# How a nanobody holds an IclR-type domain

Near the end of the target chain, a phenylalanine on a loop offers a broad, oily ring, and much of the starting nanobody gathers around it. The target is an HTH iclR-type domain-containing protein from Nonomuraea; helix-turn-helix domains of this kind typically bind DNA. Everything here is computed, not measured: each verdict comes from a predicted structure of the complex and a score of its interface.

Target sequence: MTDHHEVHDVQALSDVDIHVYEALASLAVEGRGAGLGELVHSTGLTEDEVRRSLATLTDQGHVLPKGDGFTLGPHTFEVEY

Starting nanobody sequence: QVQLVETGGGLVQAGGSLRLSCAASGNIRSILIMGWFRQAPGKQRELVAAIHRVGPTDYADSVKGRFTISRDNTKGSVYLQMNSLKPEDTAVYYCAAQLFSRGPSGFKYWGRGTQVTVSS

This is the structural model for those sequences.
């Protein structure tokens, strides 16, 4: 295995971010998105916490806009060299 | 940073079963996807099975119905139950992990592999 880049700047996600990510996965089924209100309700976090977390997750490519809400970003099973 | 260690490989008769285990250590909370790849002599490494942190799985067509991947996120472990083994399944099996990372990524963390040999 050869890695052409140093991966020293991989962003650590907070426990809040992982919680929001998992809530989104649970709510956004069959390709429909989940709304901000649904995520706030499901996680029990404040709206500000959820908004900040969605911004972080979206910036990193883990979450994408879908309709008026959000869905999980793509995942890949391919080997990267 | 994550380290992966495979166990459970060995020699088995065709039609038999084998269970591979992979233990992850280090920053296991950052693992997004874990998977199993295999490489037989003279062949390209291929995905066998993968499991996403939140449940979805993917399997190579050649193993569907025979192999089952499962995961314990709290232990950072992934398992591959291999049933109805065929000589064609003979390969080195590698555990691999994909972490949360900025932008598109693939499996960047790999174990050293464990040999599976299926005799006819």
């Amino acid at each position: 295995m050869t890695d052409h880049h140093e991966v020293h700047d991989v962003q650590a996600l907070s426990d809040v971010d992982i919680h929001v990510y998992e809530a989104l996965a649970s709510l956004a089924v069959e390709g429909r998105g989940a709304g901000l209100g649904e995520l706030v309700h499901s996680t029990g976090l404040t709206e500000d916490e959820v908004r900040r977390s969605l911004a972080t997750l979206t910036d990193q490519g883990h979450v994408l806009p879908k309709g008026d809400g959000f869905t999980l970003g793509p995942h890949t099973f391919e080997v990267e060299y | 940073q994550v380290q992966l260690v495979e166990t459970g490989g060995g020699l088995v008769q065709a039609g038999g079963s084998l269970r591979l285990s992979c233990a992850a250590s280090g920053n296991i909370r950052s693992i997004l996807i874990m998977g199993w790849f295999r490489q037989a002599p003279g062949k390209q490494r291929e995905l066998v099975a993968a499991i996403h942190r939140v449940g979805p799985t993917d399997y190579a067509d050649s193993v569907k119905g025979r192999f089952t991947i499962s995961r314990d996120n709290t232990k950072g472990s992934v398992y591959l139950q291999m049933n109805s083994l065929k000589p064609e399944d003979t390969a080195v099996y590698y555990c691999a992990a994909q972490l949360f990372s900025r932008g598109p990524s693939g499996f960047k963390y790999w174990g050293r592999g464990t040999q599976v040999t299926v005799s006819s």

Numbering simply runs along each chain, without antibody numbering schemes. The phenylalanine is F77 of the target. In the starting model the binder's I33, L47, A50, D58 and F107 all pack against it. Around it lie target acids, D15, E22, D59 and E80, paired with the binder's R29, R53, R102 and K108. The binder's F100 reaches a second oily patch, formed by the target's L13, Y21 and H62.

Each trial changes the incumbent, the best design so far. Try to answer each question before reading on.

## S105K

S105 sits in CDR3, the nanobody's third binding loop. What does a long, positively charged lysine do there?

The model scores it level with the incumbent, so the starting design stays. S105 only grazes the target's T76 and E80, and K105 makes equally light contact over a wider area. Meanwhile Q98 and G103 of the binder lose their hydrogen bonds to T76 and Q60. Perhaps the broader reach offsets those losses.

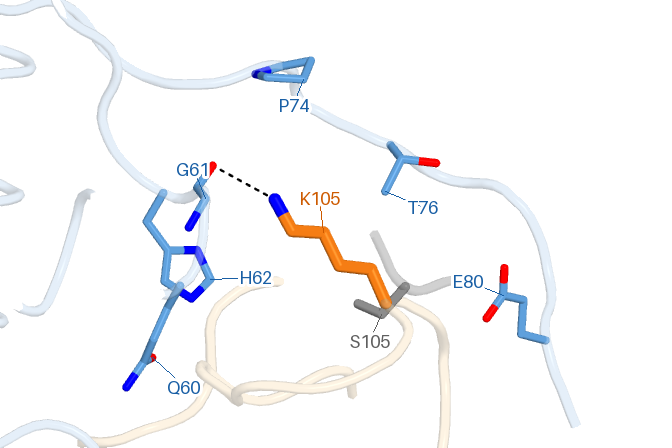
S105K, with the old side chain in gray, the new one in orange and target residues Q60, G61, H62, P74, T76 and E80 in blue. Only one of the repeated predictions is pictured each time, with dashes for its possible hydrogen bonds; some don't hold up in repeat predictions, and the text doesn't count them.

## P104R

Next door in CDR3, does a rigid proline or a charged arginine serve better at position 104?

P104R is expected to be a stronger binder, and it becomes the incumbent. P104 merely brushes the target's E80, while R104 has no steady contact of its own. The visible gain is at the binder's R102, whose side chain now hydrogen-bonds to the backbone of D59. The contacts explain the result only in part; a positive charge near acidic E80 may also help.

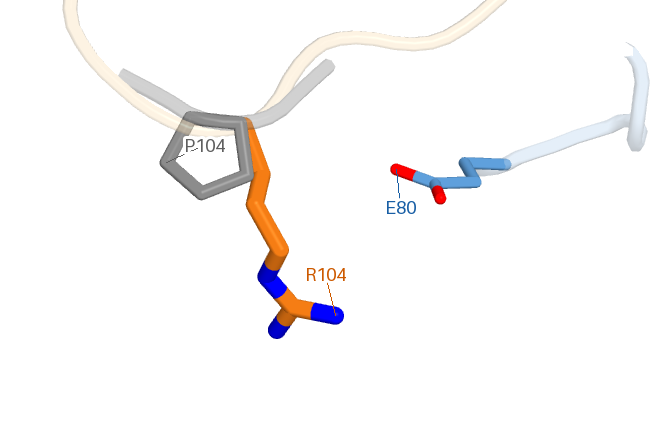
P104R, shown beside target residue E80.

## F100T

F100 is the aromatic residue of CDR3 that meets the second oily patch. Can a small threonine replace it?

Predicted affinity decreases sharply, and the incumbent stays. F100 packs on the target's L13, Y21 and H62; with T100 the model finds no placement clear enough to read. Threonine is smaller and more polar, so it probably cannot fill the space the ring occupied.

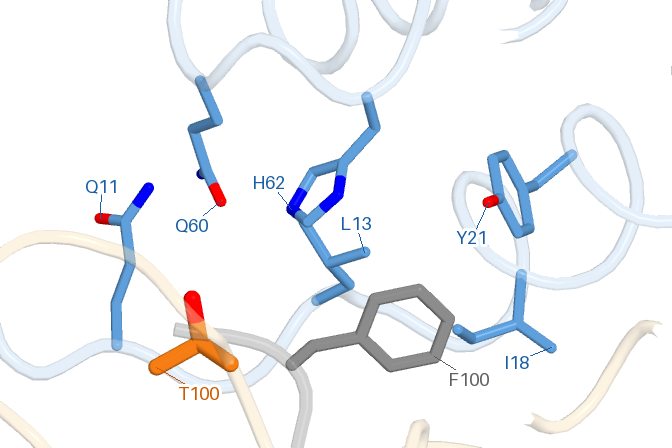
F100T, with target residues Q11, L13, I18, Y21, Q60 and H62.

## R29K

In CDR1, R29 pairs with a target acid. Is lysine, with the same charge, an equal partner?

By the model, yes: the two are about equally likely to bind, and the incumbent keeps its place. Both side chains form a salt bridge with the target's D15. K29 gives up packing on I18, while F107 gains a backbone-to-backbone hydrogen bond with E78. The shared positive charge is probably what matters most here.

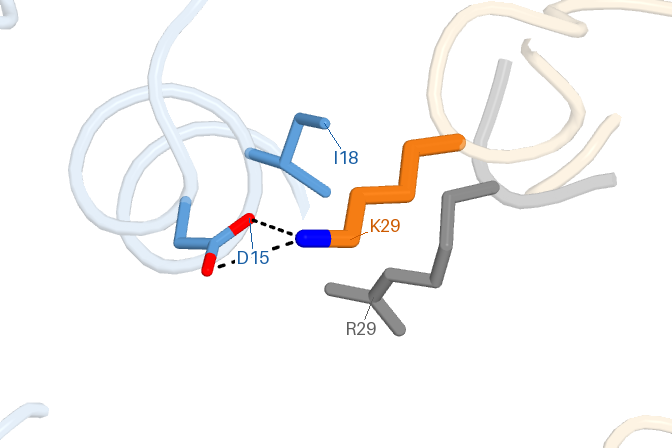
R29K, with target residues D15 and I18.

## D58R

What if D58, in CDR2, has its charge reversed?

The score hardly moves, and the incumbent remains. D58 packs on the target's F77, and so does R58. No new salt bridge appears, so the preserved contact with the ring plausibly accounts for the tie.

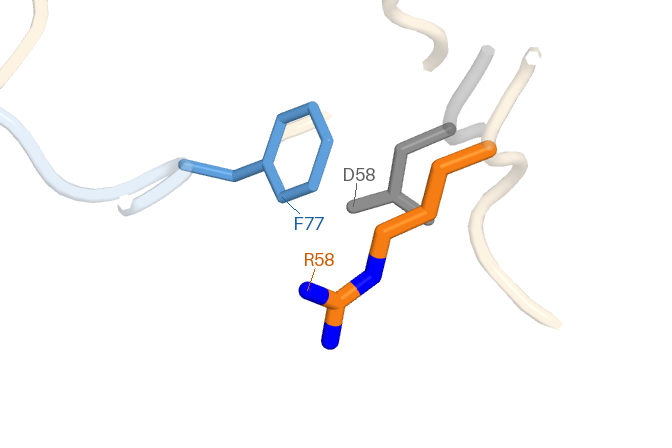
D58R, beside target residue F77.

## L32Y

L32 in CDR1 lies against a target tyrosine. Would a tyrosine of its own make a better neighbor?

L32Y scores below the incumbent, which is retained. L32 packs on the target's Y21, but for Y32 the model offers no reliable arrangement. The larger, more polar side chain may be a poor fit in leucine's place.

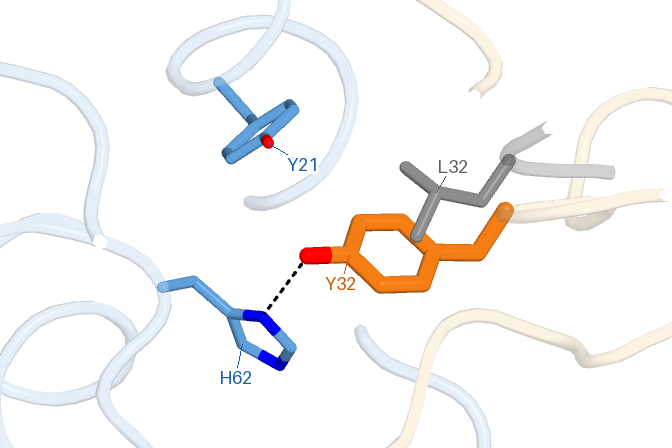
L32Y, with target residues Y21 and H62.

## F100Y

Threonine removed the ring at position 100. What if the ring stays and gains only a hydroxyl?

The design is much less likely to bind, by the model, so the incumbent holds. The packing of F100 on the target's L13, Y21 and H62 gives way to an unresolved pose. The added polar group is probably unwelcome in this oily contact.

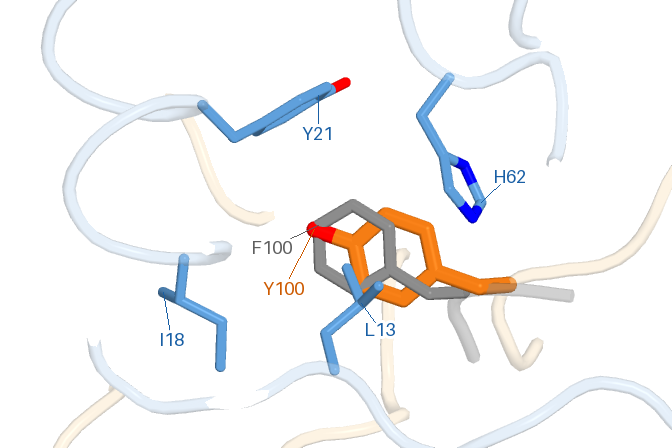
F100Y, with target residues L13, I18, Y21 and H62.

## F107Y

The same swap, phenylalanine to tyrosine, can be made at F107, farther along CDR3. Does the hydroxyl matter in the same way?

Here predicted affinity increases, and F107Y joins P104R in a new incumbent. F107 packs on the target's F77. Y107 keeps that contact, adds packing on V79, and its side chain hydrogen-bonds to the backbone of F77. Elsewhere, the binder's H52 now packs on F77 and R104 forms a salt bridge with E80. Tyrosine likely succeeds because it keeps the ring while giving its polar end a partner.

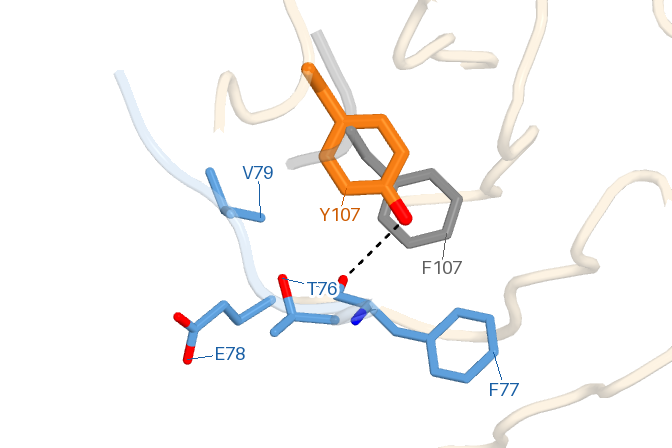
F107Y, with target residues T76, F77, E78 and V79.

## T57L

T57, in CDR2, lies at the edge of the F77 contact. Does an oilier leucine strengthen it?

It is expected to be a far weaker binder, and the incumbent is unchanged. T57 touches F77 only lightly, and L57 yields no dependable pose. With so little contact before and none to read after, the cause stays open.

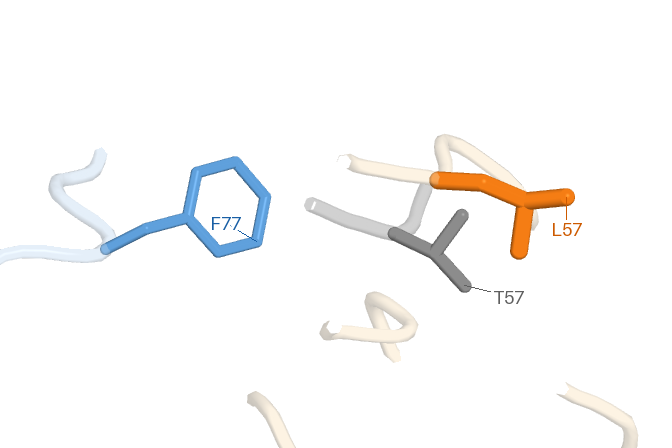
T57L, beside target residue F77.

## S101K

S101 in CDR3 meets the target through its backbone. If the side chain is not making the bond, is it free to become lysine?

Apparently not: S101K scores far below the incumbent, which stays. The backbone hydrogen bond to the target's H62 survives, but three other contacts vanish: H52 packing on F77, the R104 salt bridge with E80, and the Y107 side-chain bond to the backbone of F77. The long, charged side chain may disturb its surroundings.

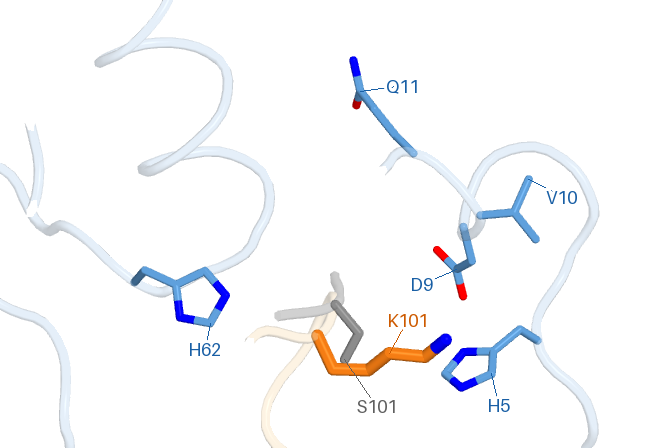
S101K, with target residues H5, D9, V10, Q11 and H62.

## Q98T

Q98, in CDR3, uses its side chain to hydrogen-bond to the target's backbone at T76. Can the shorter threonine stand in?

The prediction is a weaker binder, so the incumbent stands. T98 has no steady contact, and the whole pose shifts. F37 comes off V79, L47 comes off F77, and R104 loses E80. Threonine is probably too short to replace glutamine, though S105K also lost the Q98 bond without a lower score, so that bond alone cannot settle the matter.

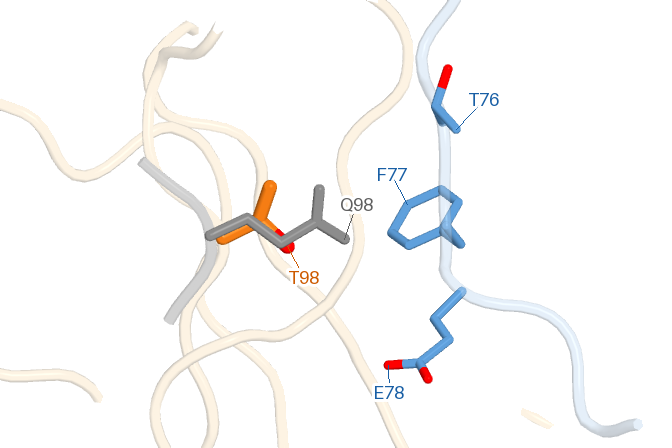
Q98T, with target residues T76, F77 and E78.

## A50I

A50 is a small CDR2 residue resting on F77. Would a bulkier oily side chain cover more of the ring?

By the model, A50I is much less likely to bind, and it is not carried forward. A50 packs on F77, whereas I50 leaves no clear pose. A likely reading is that there is no room for the extra bulk.

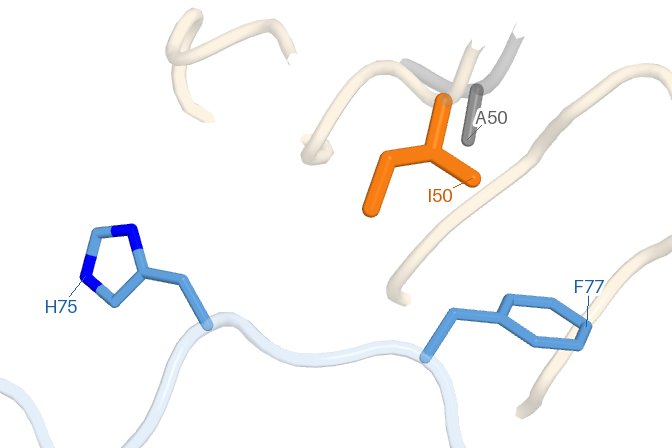
A50I, with target residues H75 and F77.

## S30M

S30 in CDR1 lies near an oily stretch of the target. What does a long, flexible methionine do?

S30M scores above the incumbent and takes its place, alongside P104R and F107Y. S30 only skims the target's V10, while M30 packs on A12 and L13. Exchanging a small polar side chain for an oily one plausibly suits these oily neighbors.

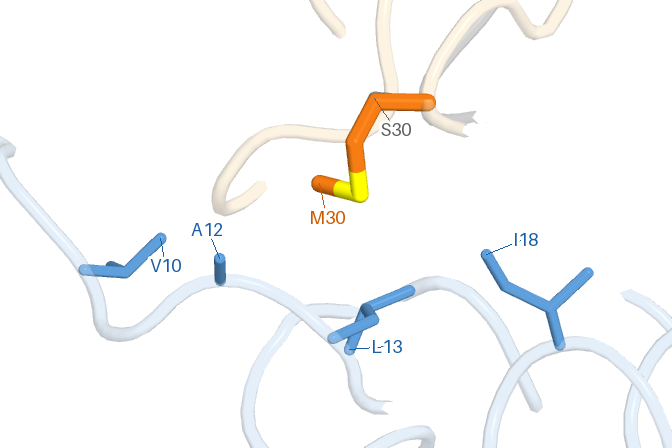
S30M, with target residues V10, A12, L13 and I18.

## S105N

Back at position 105, does asparagine, modest in size and polar, change anything?

Nothing meaningful: the score matches the incumbent's, which remains in place. S105 now has no steady target contact, and N105 adds only a faint touch on H62. So slight a change in contact fits so slight an effect.

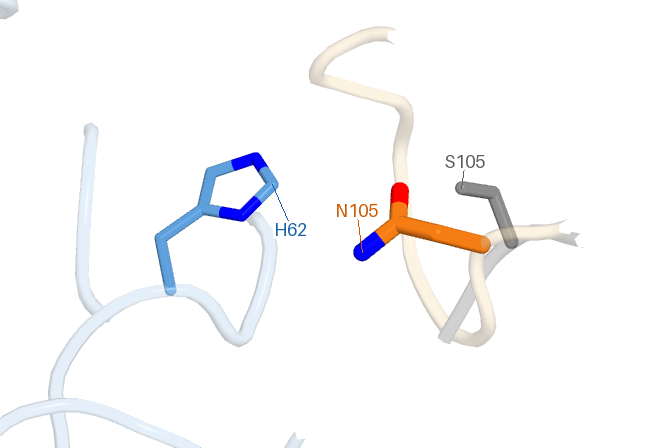
S105N, beside target residue H62.

## L32Y on the newer incumbent

The CDR1 surroundings have changed since L32Y was first tried. Does tyrosine fare differently now?

It is predicted to bind far less well than the present incumbent, which survives. This time the pose can be read: L32 packs on the target's Y21, but Y32 packs on H75 instead. The framework residue W110 also loses its packing on V79. Tyrosine's bulk may push it away from leucine's site.

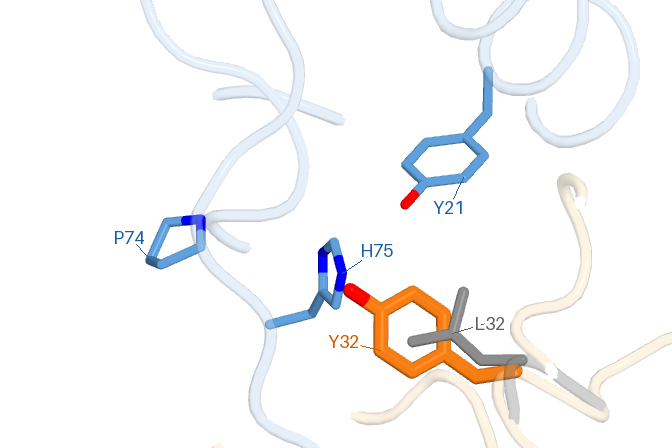
L32Y, with target residues Y21, P74 and H75.

## S105I

Lysine and asparagine are both polar. What about an oily isoleucine at position 105?

Predicted affinity decreases by a wide margin, and the incumbent stays. I105 does gain packing on the target's E78, but the pose shifts. I33 trades H75 for T76, F37 trades V79 for F77, L47 leaves E78, and P56 picks up H75. An oily side chain beside a charged acid is probably a poor bargain.

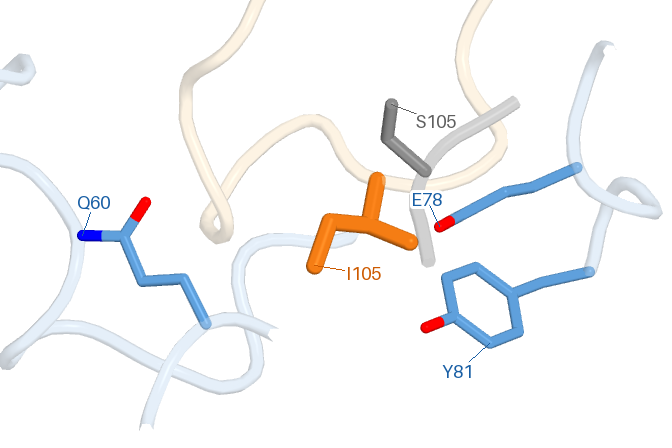
S105I, with target residues Q60, E78 and Y81.

## S101H

Lysine was long and charged at position 101. Is histidine, with its compact ring, gentler?

S101H is still expected to be a much weaker binder, and the incumbent is kept. The backbone bond to H62 is gone, leaving a light touch. G103 loses its backbone bond with Q60, and L47 leaves E78. D58 also moves away from the like-charged E78, which does not rescue the score. Histidine, like lysine, may simply be too large here.

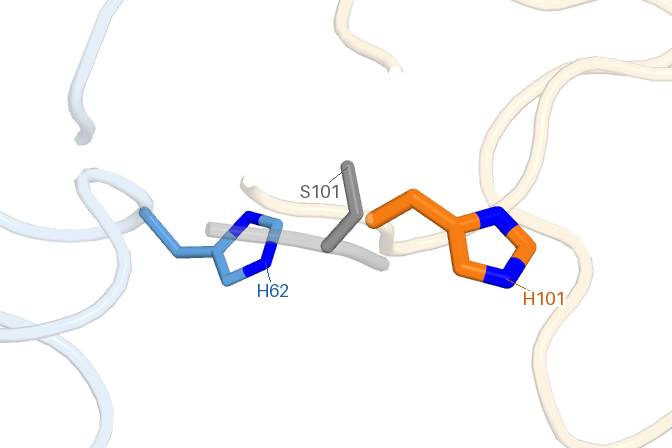
S101H, beside target residue H62.

## S105Y

Finally for position 105, can a large aromatic tyrosine find something to hold?

It scores far below the incumbent, which is not replaced. Neither S105 nor Y105 has a steady target contact, so any effect is indirect. F37 and Q98 gain packing on F77 and Q44 gains Y81, but H52 and D58 leave F77 and L47 leaves E78. These exchanges do not clearly explain so large a drop.

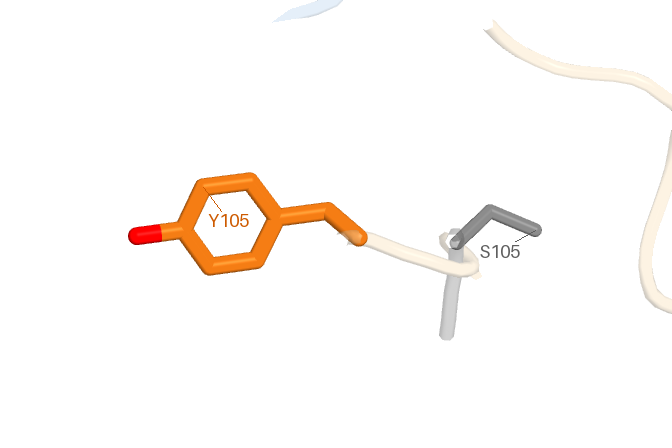
S105Y, with no target residue close enough to be drawn.

## The design that remains

The overall best is S30M + P104R + F107Y, predicted to be a far stronger binder than the starting design.

Final nanobody sequence: QVQLVETGGGLVQAGGSLRLSCAASGNIRMILIMGWFRQAPGKQRELVAAIHRVGPTDYADSVKGRFTISRDNTKGSVYLQMNSLKPEDTAVYYCAAQLFSRGRSGYKYWGRGTQVTVSS

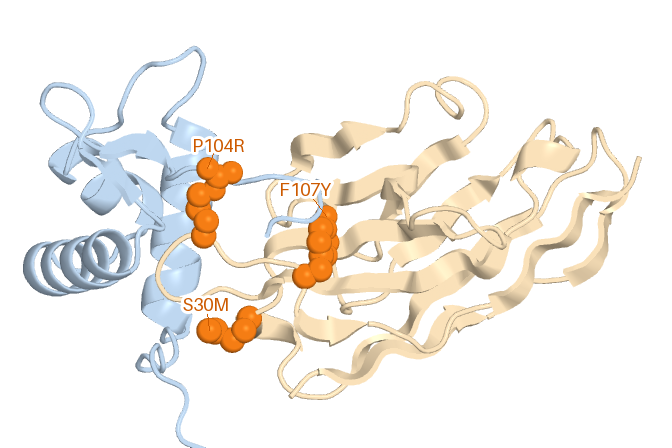
The whole final complex, with the target pale blue, the binder pale orange and the side chains that differ from the start as orange spheres.

## What this target wants from a binder

The predictions favor building around the target's F77. An aromatic residue at 107 suits it, with tyrosine preferred over phenylalanine because it can also bond to the backbone. A50 is best left small, T57 is best left alone, and position 58 tolerates either charge while it still packs on the ring.

The patch of L13, Y21 and H62 calls for phenylalanine at 100: both a smaller polar residue and a hydroxylated ring fare much worse. Nearby, leucine at 32 beats tyrosine in both settings, and methionine at 30 adds oily contact with A12 and L13.

The target's acids favor positive partners. Arginine or lysine at 29 serves D15, while R53 and R102 face E22 and D59 in the final model. Arginine at 104 helps, but its link to E80 comes and goes between models, so the reason remains uncertain.

In the rest of CDR3, restraint is favored. Serine at 101 outperforms lysine and histidine, and glutamine at 98 outperforms threonine. Position 105 accepts serine, asparagine or, in the earlier starting design, lysine, but not isoleucine or tyrosine. Above all, the predictions warn against adding bulk or oiliness merely because a position seems to have little contact. Whether any of these designs truly binds remains unknown.